Student: The target is the chromophore lyase CpcT/CpeT from Paulinella chromatophora. Its site spans several strands and nearby loops, mixing charged and hydrophobic side chains. The binder is an antibody Fv, numbered sequentially along each chain.

Target: MSASLSQLVHQLSARFNNQQQAFDNPPLYAHIVVNCRPLVHLLPGSLLIEQSYAMDPLKPYRIRVLRAQTRDEKLIIFSYSLSDEQKYWGSVYEPERMLKIEEKDLQAIEGCNYIVRKKNSNFIGEVEPGCRCLVDRKGVTTYIVSKFELTNKGEMRTLDRGHNPVTHEQLWGSLGGVFEFNRTTDFSKEIPYDWIEEWKK

Starting binder: VH: QVQLVQSGSELKKPGASVKVSCKASGYTFTSYDMNWVRQAPGQGLEWMGWINPRTGDTTYAQGFTGRFVFSLDTSVSTAYLQISSLKAEDTAVYYCAREWFSGYEDFDYWGQGTLVTVSS VL: DIQLTQSPSFLSASVGDRVTITCRASQGIDYYLAWYQQKPGKAPKLLIYHASTLQSGVPSRFSGSGSGTEFTLTISSLQPEDFATYYCQQYNNWPTFGGGTKVEIK

Backbone model:
Amino acid sequence: MSASLSQLVHQLSARFNNQQQAFDNPPLYAHIVVNCRPLVHLLPGSLLIEQSYAMDPLKPYRIRVLRAQTRDEKLIIFSYSLSDEQKYWGSVYEPERMLKIEEKDLQAIEGCNYIVRKKNSNFIGEVEPGCRCLVDRKGVTTYIVSKFELTNKGEMRTLDRGHNPVTHEQLWGSLGGVFEFNRTTDFSKEIPYDWIEEWKK
Amino acid sequence: QVQLVQSGSELKKPGASVKVSCKASGYTFTSYDMNWVRQAPGQGLEWMGWINPRTGDTTYAQGFTGRFVFSLDTSVSTAYLQISSLKAEDTAVYYCAREWFSGYEDFDYWGQGTLVTVSS
Amino acid sequence: DIQLTQSPSFLSASVGDRVTITCRASQGIDYYLAWYQQKPGKAPKLLIYHASTLQSGVPSRFSGSGSGTEFTLTISSLQPEDFATYYCQQYNNWPTFGGGTKVEIK
């Protein structure tokens, strides 16, 4: 379990880009950059994630703090919002600004944690059951169905959809809509050795 | 819209071979694993295995290692099931089913099924 | 392999009845269970995944519950189109299916 947690955090610690998919399928897939980078001064497994359109890399449409942990012999990624998100936009490109994020700035997002399974050499994550991960979009509250796959070759595949909480009708997200990302920058060398040692215990 | 369209029913003699096709449309074929499921007449569903269309890697359930071969032609978004040395007990409906995302998932879309009848 | 035992194998019910079908796993599968409906001559149709999450387009009279080793599918008010065979399927590991529950008109 501790080896899998370390591997998960190493594989998450990267910049990902779906440029090939976006250029090959322009009306179907936006060109997205995902940055996921260790918050080395916070609790072990803490990562800053910024998701942006490639043409606006400093204006992420989503910024979160993730914390990968083992709970009850399962891999779980806990999701946190930041109390003043816009203040931290673009910090994933500036390590000194990342250091200004403090534990008190994190707010747990109920129902939005990911349960992660390791299958062969890949990690498969999905939002916890219960349809409780709520987001407002276009004036309508939806629950998120969200999955990711993370390969040992640095690929990341994601799917996000929003559903009506009463009818379960899909209200947004592509019907065929798996985003296909390649690893373009490696941040795994920034993972503190102290985290790795803590996970061995 | 997602569709899986299978080839038509087959009537075969013992010892022959059959190749069932499953043509996918409405999604990116290489993004989802393809599964094969057997249903003998009047019986329940039996998972036969899957094939990963990105890598070509196959996994066969116990009892399906040998005479059953999965393959792909990604240029036409088609998966194939080939059964060699057909036996009467191979008489069944064979379904292709799309696995949601990657291996070890539920099956969100199914082909209409292909009846293979093996009789002497 | 993880064995799934469905009960009952067969039930007879009237339109409007509340129907409950159970699926028991031979070992813990957390929430990795799906339910399918199959009508004669047709392919199975996914109703519920992740034990309790309704697939898009499935009527709200269908619901699922359970975790670990015990799971249920409930139809709150049976409709004429609900007479079918229902299968559970686990995907915690290599997929396996339950033996099915045939729901027929009384």

Tutor: Every structure and binding effect here is a computational prediction, not a measurement. Each design modifies the best so far, called the template.

Student: VH Ser31 contacts target Arg157, Val178 and Glu180, while VL His50 hydrogen-bonds to target Glu126 and rests on Pro129. What about VH serine 31 to threonine with VL histidine 50 to tyrosine?

Tutor: Predicted binding is essentially unchanged, so the template stays. VH Thr31 keeps the same partners and VL Tyr50 bonds to the target backbone, but VH Tyr32 leaves target Val178. Gains and losses may cancel.

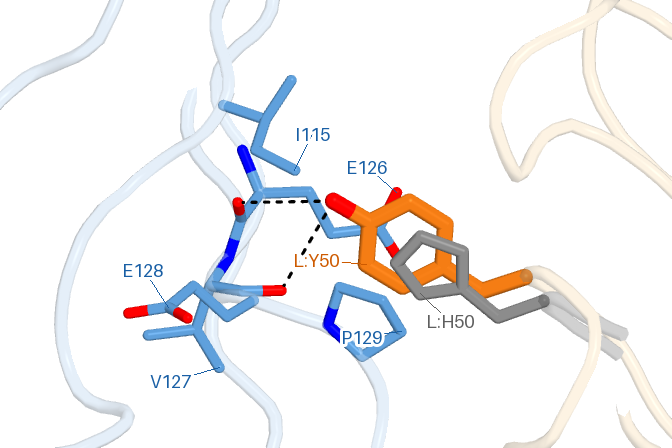
VL histidine 50 (gray) to tyrosine (orange), with target Glu126, Val127 and Pro129 in blue. Throughout, dashed lines are the polar contacts of just the one model drawn; the text counts only contacts that most of the models share.

Student: Suppose VL histidine 50 to tyrosine comes with VL threonine 53 to isoleucine? That threonine grazes target Cys131 and Tyr143.

Tutor: The pair is expected to hurt and is dropped. VL Ile53 meets target Val145, while VL Tyr50 lies against target Glu126 and Pro129 without hydrogen bonding, which may be the cost.

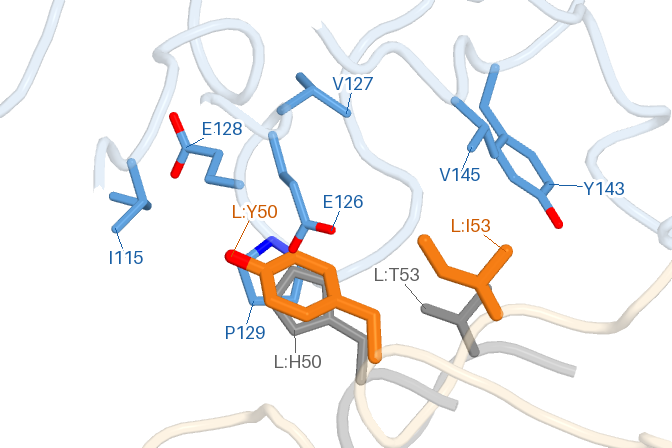
VL histidine 50 to tyrosine and threonine 53 to isoleucine, with target Glu126, Pro129 and Val145.

Student: And VL histidine 50 to tyrosine alone, beside target Glu126 and Pro129?

Tutor: This is predicted to strengthen binding and becomes the template. The tyrosine covers target Glu126, Glu128 and Pro129 and hydrogen-bonds to the Val127 backbone. Its larger ring probably suits this loop, a benefit the earlier companion swaps apparently offset.

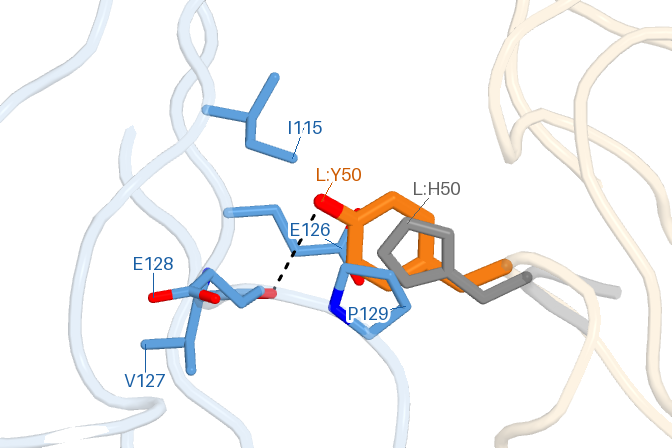
VL histidine 50 to tyrosine, with target Glu126 through Pro129.

Student: VH Ser102 hydrogen-bonds to target Glu149. How does serine 102 to threonine fare?

Tutor: The modelled interface deteriorates, so serine stays. Threonine still bonds to target Glu149, but VH Trp100 loses its packing against target Lys147. The added methyl may shift the binder's loop.

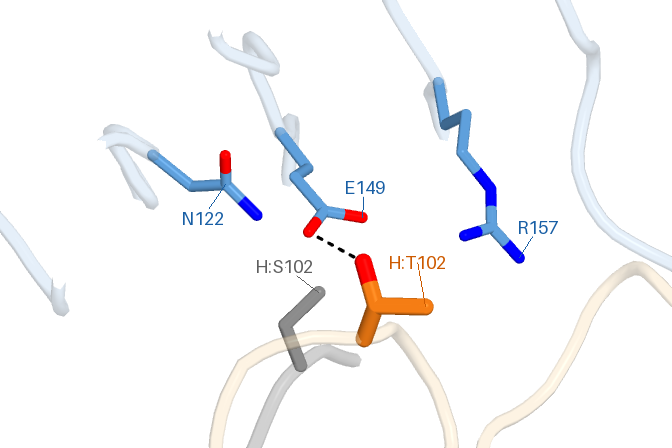
VH serine 102 to threonine, with target Glu149 and Arg157.

Student: What about VL asparagine 93 to aspartate, where the asparagine has no lasting target contact?

Tutor: It is computed to be about neutral and is not kept. Aspartate only brushes target Lys119, probably too loosely for their opposite charges to matter.

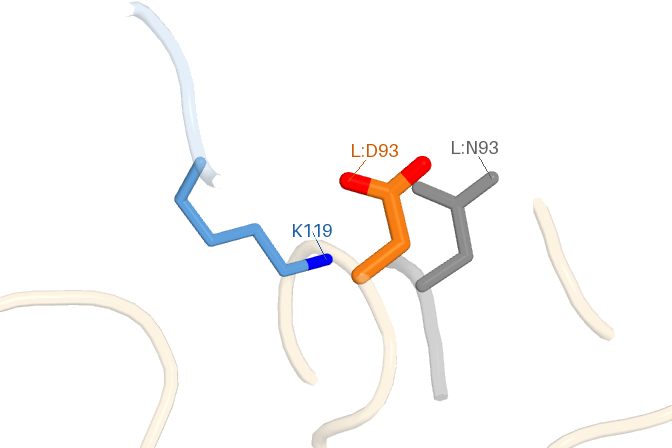
VL asparagine 93 to aspartate, with target Lys119.

Student: VH Trp100 lies on target Lys147 and Leu159, and VH Phe101 on target Lys147 through Glu149, Arg157 and Val178. What follows from tryptophan 100 to aspartate with phenylalanine 101 to tryptophan?

Tutor: Predicted binding is sharply reduced, and the template stands. The binder cannot be placed reliably, so contacts offer no explanation. Putting a charge where a ring meets leucine could be costly, but neither swap is isolated.

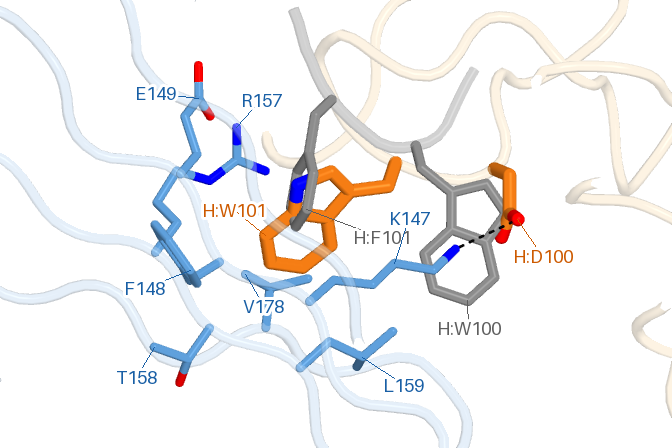
VH tryptophan 100 to aspartate and phenylalanine 101 to tryptophan, with target Lys147, Leu159 and Val178.

Student: Take that same VH phenylalanine 101 to serine, along with VH glutamate 99 to glycine. The glutamate has no regular target partner. What happens?

Tutor: The modelled interface improves, and both swaps enter the template. VH Gly99 makes no stable contact, VH Ser101 only skims the target, and VH Trp100 gains target Phe148. These contacts hardly explain the gain; perhaps the loop settles more easily.

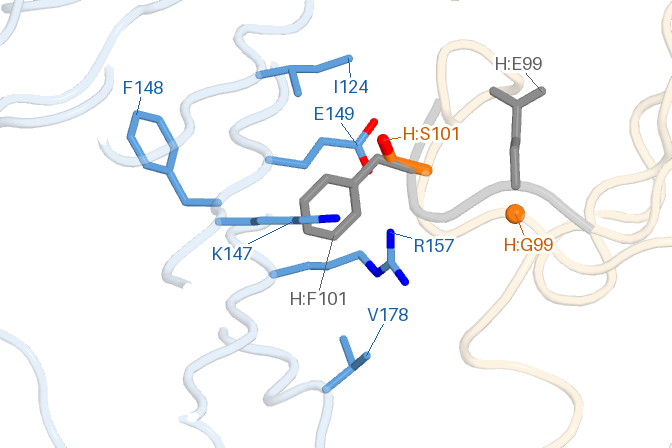
VH glutamate 99 to glycine and phenylalanine 101 to serine, with target Ile124, Phe148 and Glu149.

Student: VL Tyr32 packs and hydrogen-bonds with target Arg117, and VL Tyr50 covers the target's Pro129 loop. What about tyrosine 32 to glutamine with tyrosine 50 to valine?

Tutor: Together they are predicted to weaken binding greatly, so both tyrosines stay. VL Gln32 touches target Arg117 without the hydrogen bond, and VL Val50 reaches only target Pro129. Lost ring surface and hydrogen bonds are likely causes, though each swap's share is unknown.

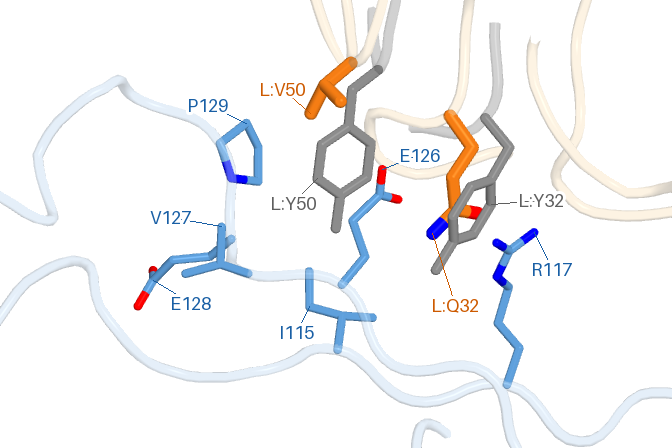
VL tyrosine 32 to glutamine and tyrosine 50 to valine, with target Arg117, Val127 and Pro129.

Student: In VH, consider tryptophan 100 to phenylalanine, serine 101 to tryptophan, serine 102 to proline and aspartate 106 to glutamate. Beforehand, the tryptophan contacts target Lys147 through Glu149 and Leu159, VH Ser102 bonds to target Glu149, and the other two make glancing contacts.

Tutor: The set is computed to be favorable and becomes the template. VH Phe100 nestles among target Lys147, Phe148, Arg157, Leu159 and Val178. VH Trp101 reaches target Ile124 through Glu126, VH Pro102 grazes target Glu149, and VH Glu106 forms a salt bridge with target Lys147. Broader packing and the longer acid may both contribute.

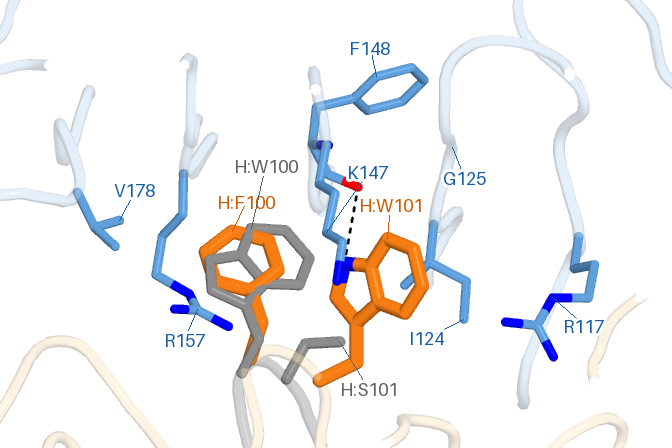
VH tryptophan 100 to phenylalanine and serine 101 to tryptophan, with target Ile124, Lys147 and Arg157.

Student: From those contacts, what do VH tryptophan 101 to tyrosine and proline 102 to glycine do?

Tutor: They are expected to help slightly and are carried forward. VH Tyr101 rests on target Ile124 and Glu149, VH Gly102 has no persistent partner, and VH Arg54 gains a salt bridge to target Glu149. Smaller residues may make room for that pairing.

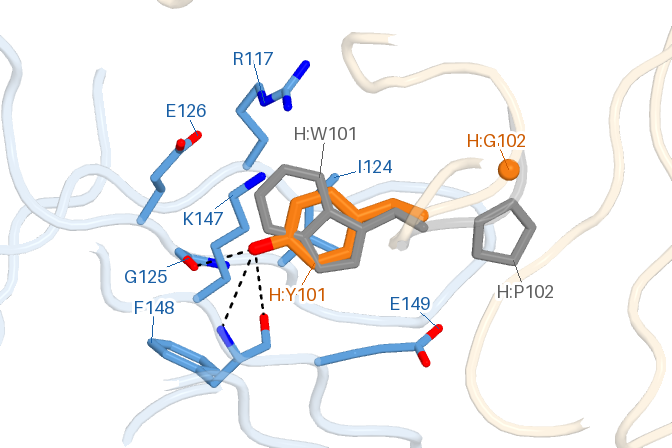
VH tryptophan 101 to tyrosine and proline 102 to glycine, with target Ile124 and Glu149.

Student: With VH Phe100 by target Leu159 and VH Tyr101 by target Ile124, how about phenylalanine 100 to tryptophan and tyrosine 101 to phenylalanine?

Tutor: Predicted binding is reduced, so neither is kept. VH Trp100 reaches target Arg161, while VH Phe101 takes over the patch around target Arg157 and Val178. VH Ser31 loses its bond to target Arg157, and VH Arg54 its bridge to target Glu149. That rearrangement may outweigh the new packing.

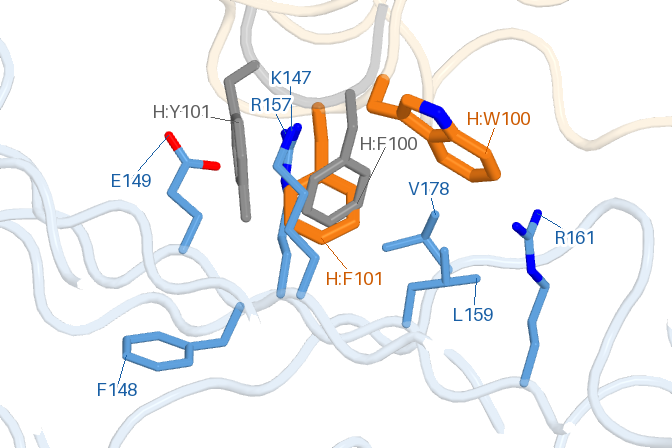
VH phenylalanine 100 to tryptophan and tyrosine 101 to phenylalanine, with target Arg157, Leu159 and Arg161.

Student: VL Trp94 has no consistent target contact. What does tryptophan 94 to histidine do?

Tutor: The modelled interface fares about the same, and the template stays. Histidine also fails to engage the target, which probably explains the indifference.

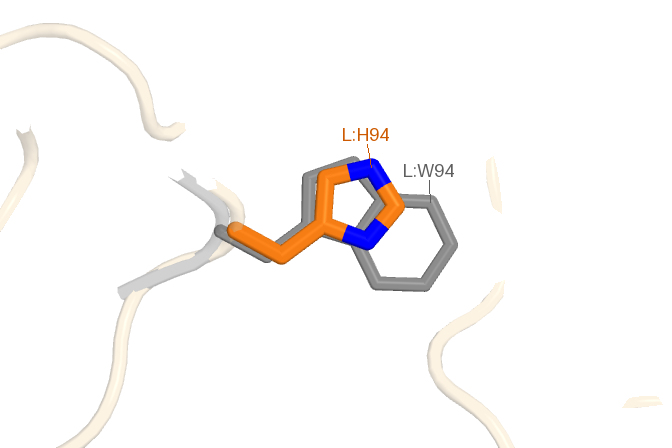
VL tryptophan 94 to histidine, with no target residue close enough to draw.

Student: VH Thr28 hydrogen-bonds to target Tyr29, and VL Tyr31 leans on target Pro129. What about VH threonine 28 to valine with VL tyrosine 31 to valine?

Tutor: Predicted binding is roughly unchanged, and neither is adopted. VH Val28 loses the hydrogen bond, while VL Val31 still meets target Pro129. New packing elsewhere, on target Leu175 and Gly176, may compensate.

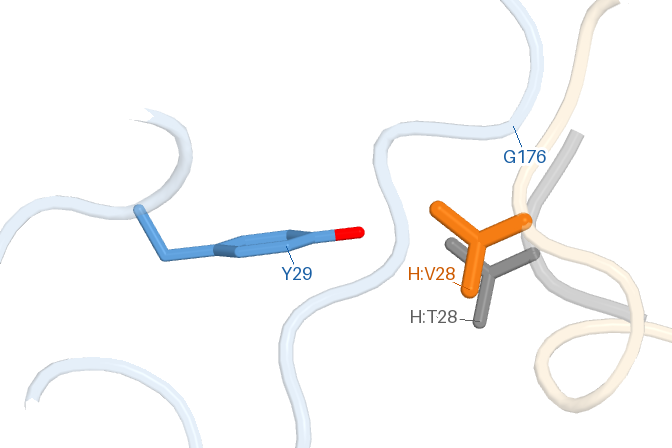
VH threonine 28 to valine, with target Tyr29 and Gly176.

Student: VH Arg54 pairs with target Glu149 and lies against Arg157. What about VH arginine 54 to glutamine, with VL tyrosine 31 to alanine beside target Pro129?

Tutor: This is computed to be strongly unfavorable and is discarded. No dependable placement emerges. Removing the salt bridge and shrinking the side chain at the proline might both matter, but their effects cannot be separated.

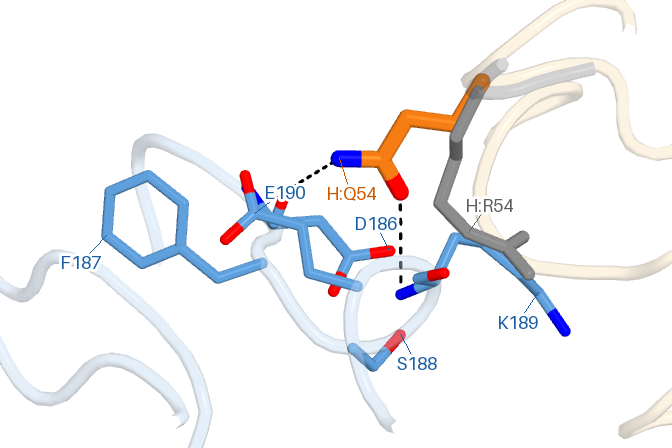
VH arginine 54 to glutamine, with the old binder laid onto the new pose and target Asp186 through Glu190 drawn.

Student: Which design is best overall?

Tutor: The one carrying VL Tyr50 with VH Gly99, Phe100, Tyr101, Gly102 and Glu106. Its predicted binding is greatly improved over the start, and its modelled placement is confident.

Final binder: VH: QVQLVQSGSELKKPGASVKVSCKASGYTFTSYDMNWVRQAPGQGLEWMGWINPRTGDTTYAQGFTGRFVFSLDTSVSTAYLQISSLKAEDTAVYYCARGFYGGYEEFDYWGQGTLVTVSS VL: DIQLTQSPSFLSASVGDRVTITCRASQGIDYYLAWYQQKPGKAPKLLIYYASTLQSGVPSRFSGSGSGTEFTLTISSLQPEDFATYYCQQYNNWPTFGGGTKVEIK

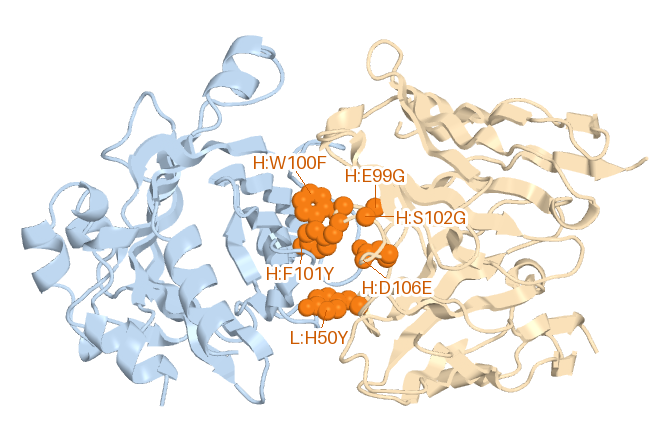
The final complex, with the target pale blue, the binder pale orange and side chains that differ from the start as orange spheres.

Student: What does this target want from a binder?

Tutor: The predictions most clearly favor tyrosine at VL 50, covering the target's Pro129 loop and bonding to its backbone. From combined swaps, they favor phenylalanine at VH 100 against target Leu159 and Val178, tyrosine at VH 101 against target Ile124, glycines flanking that pair, and glutamate at VH 106 for target Lys147.

They also favor retaining VH Ser31 for hydrogen bonds to target Arg157 and Glu180, VH Arg54 opposite target Glu149, and VL Tyr32 on target Arg117, though none is changed alone. They disfavor threonine at VH 102 and apparently isoleucine at VL 53. The largest predicted losses come from three pairs to avoid: aspartate at VH 100 with tryptophan at VH 101, losing both rings at VL 32 and 50, and neutralizing VH 54 while trimming VL 31 to alanine.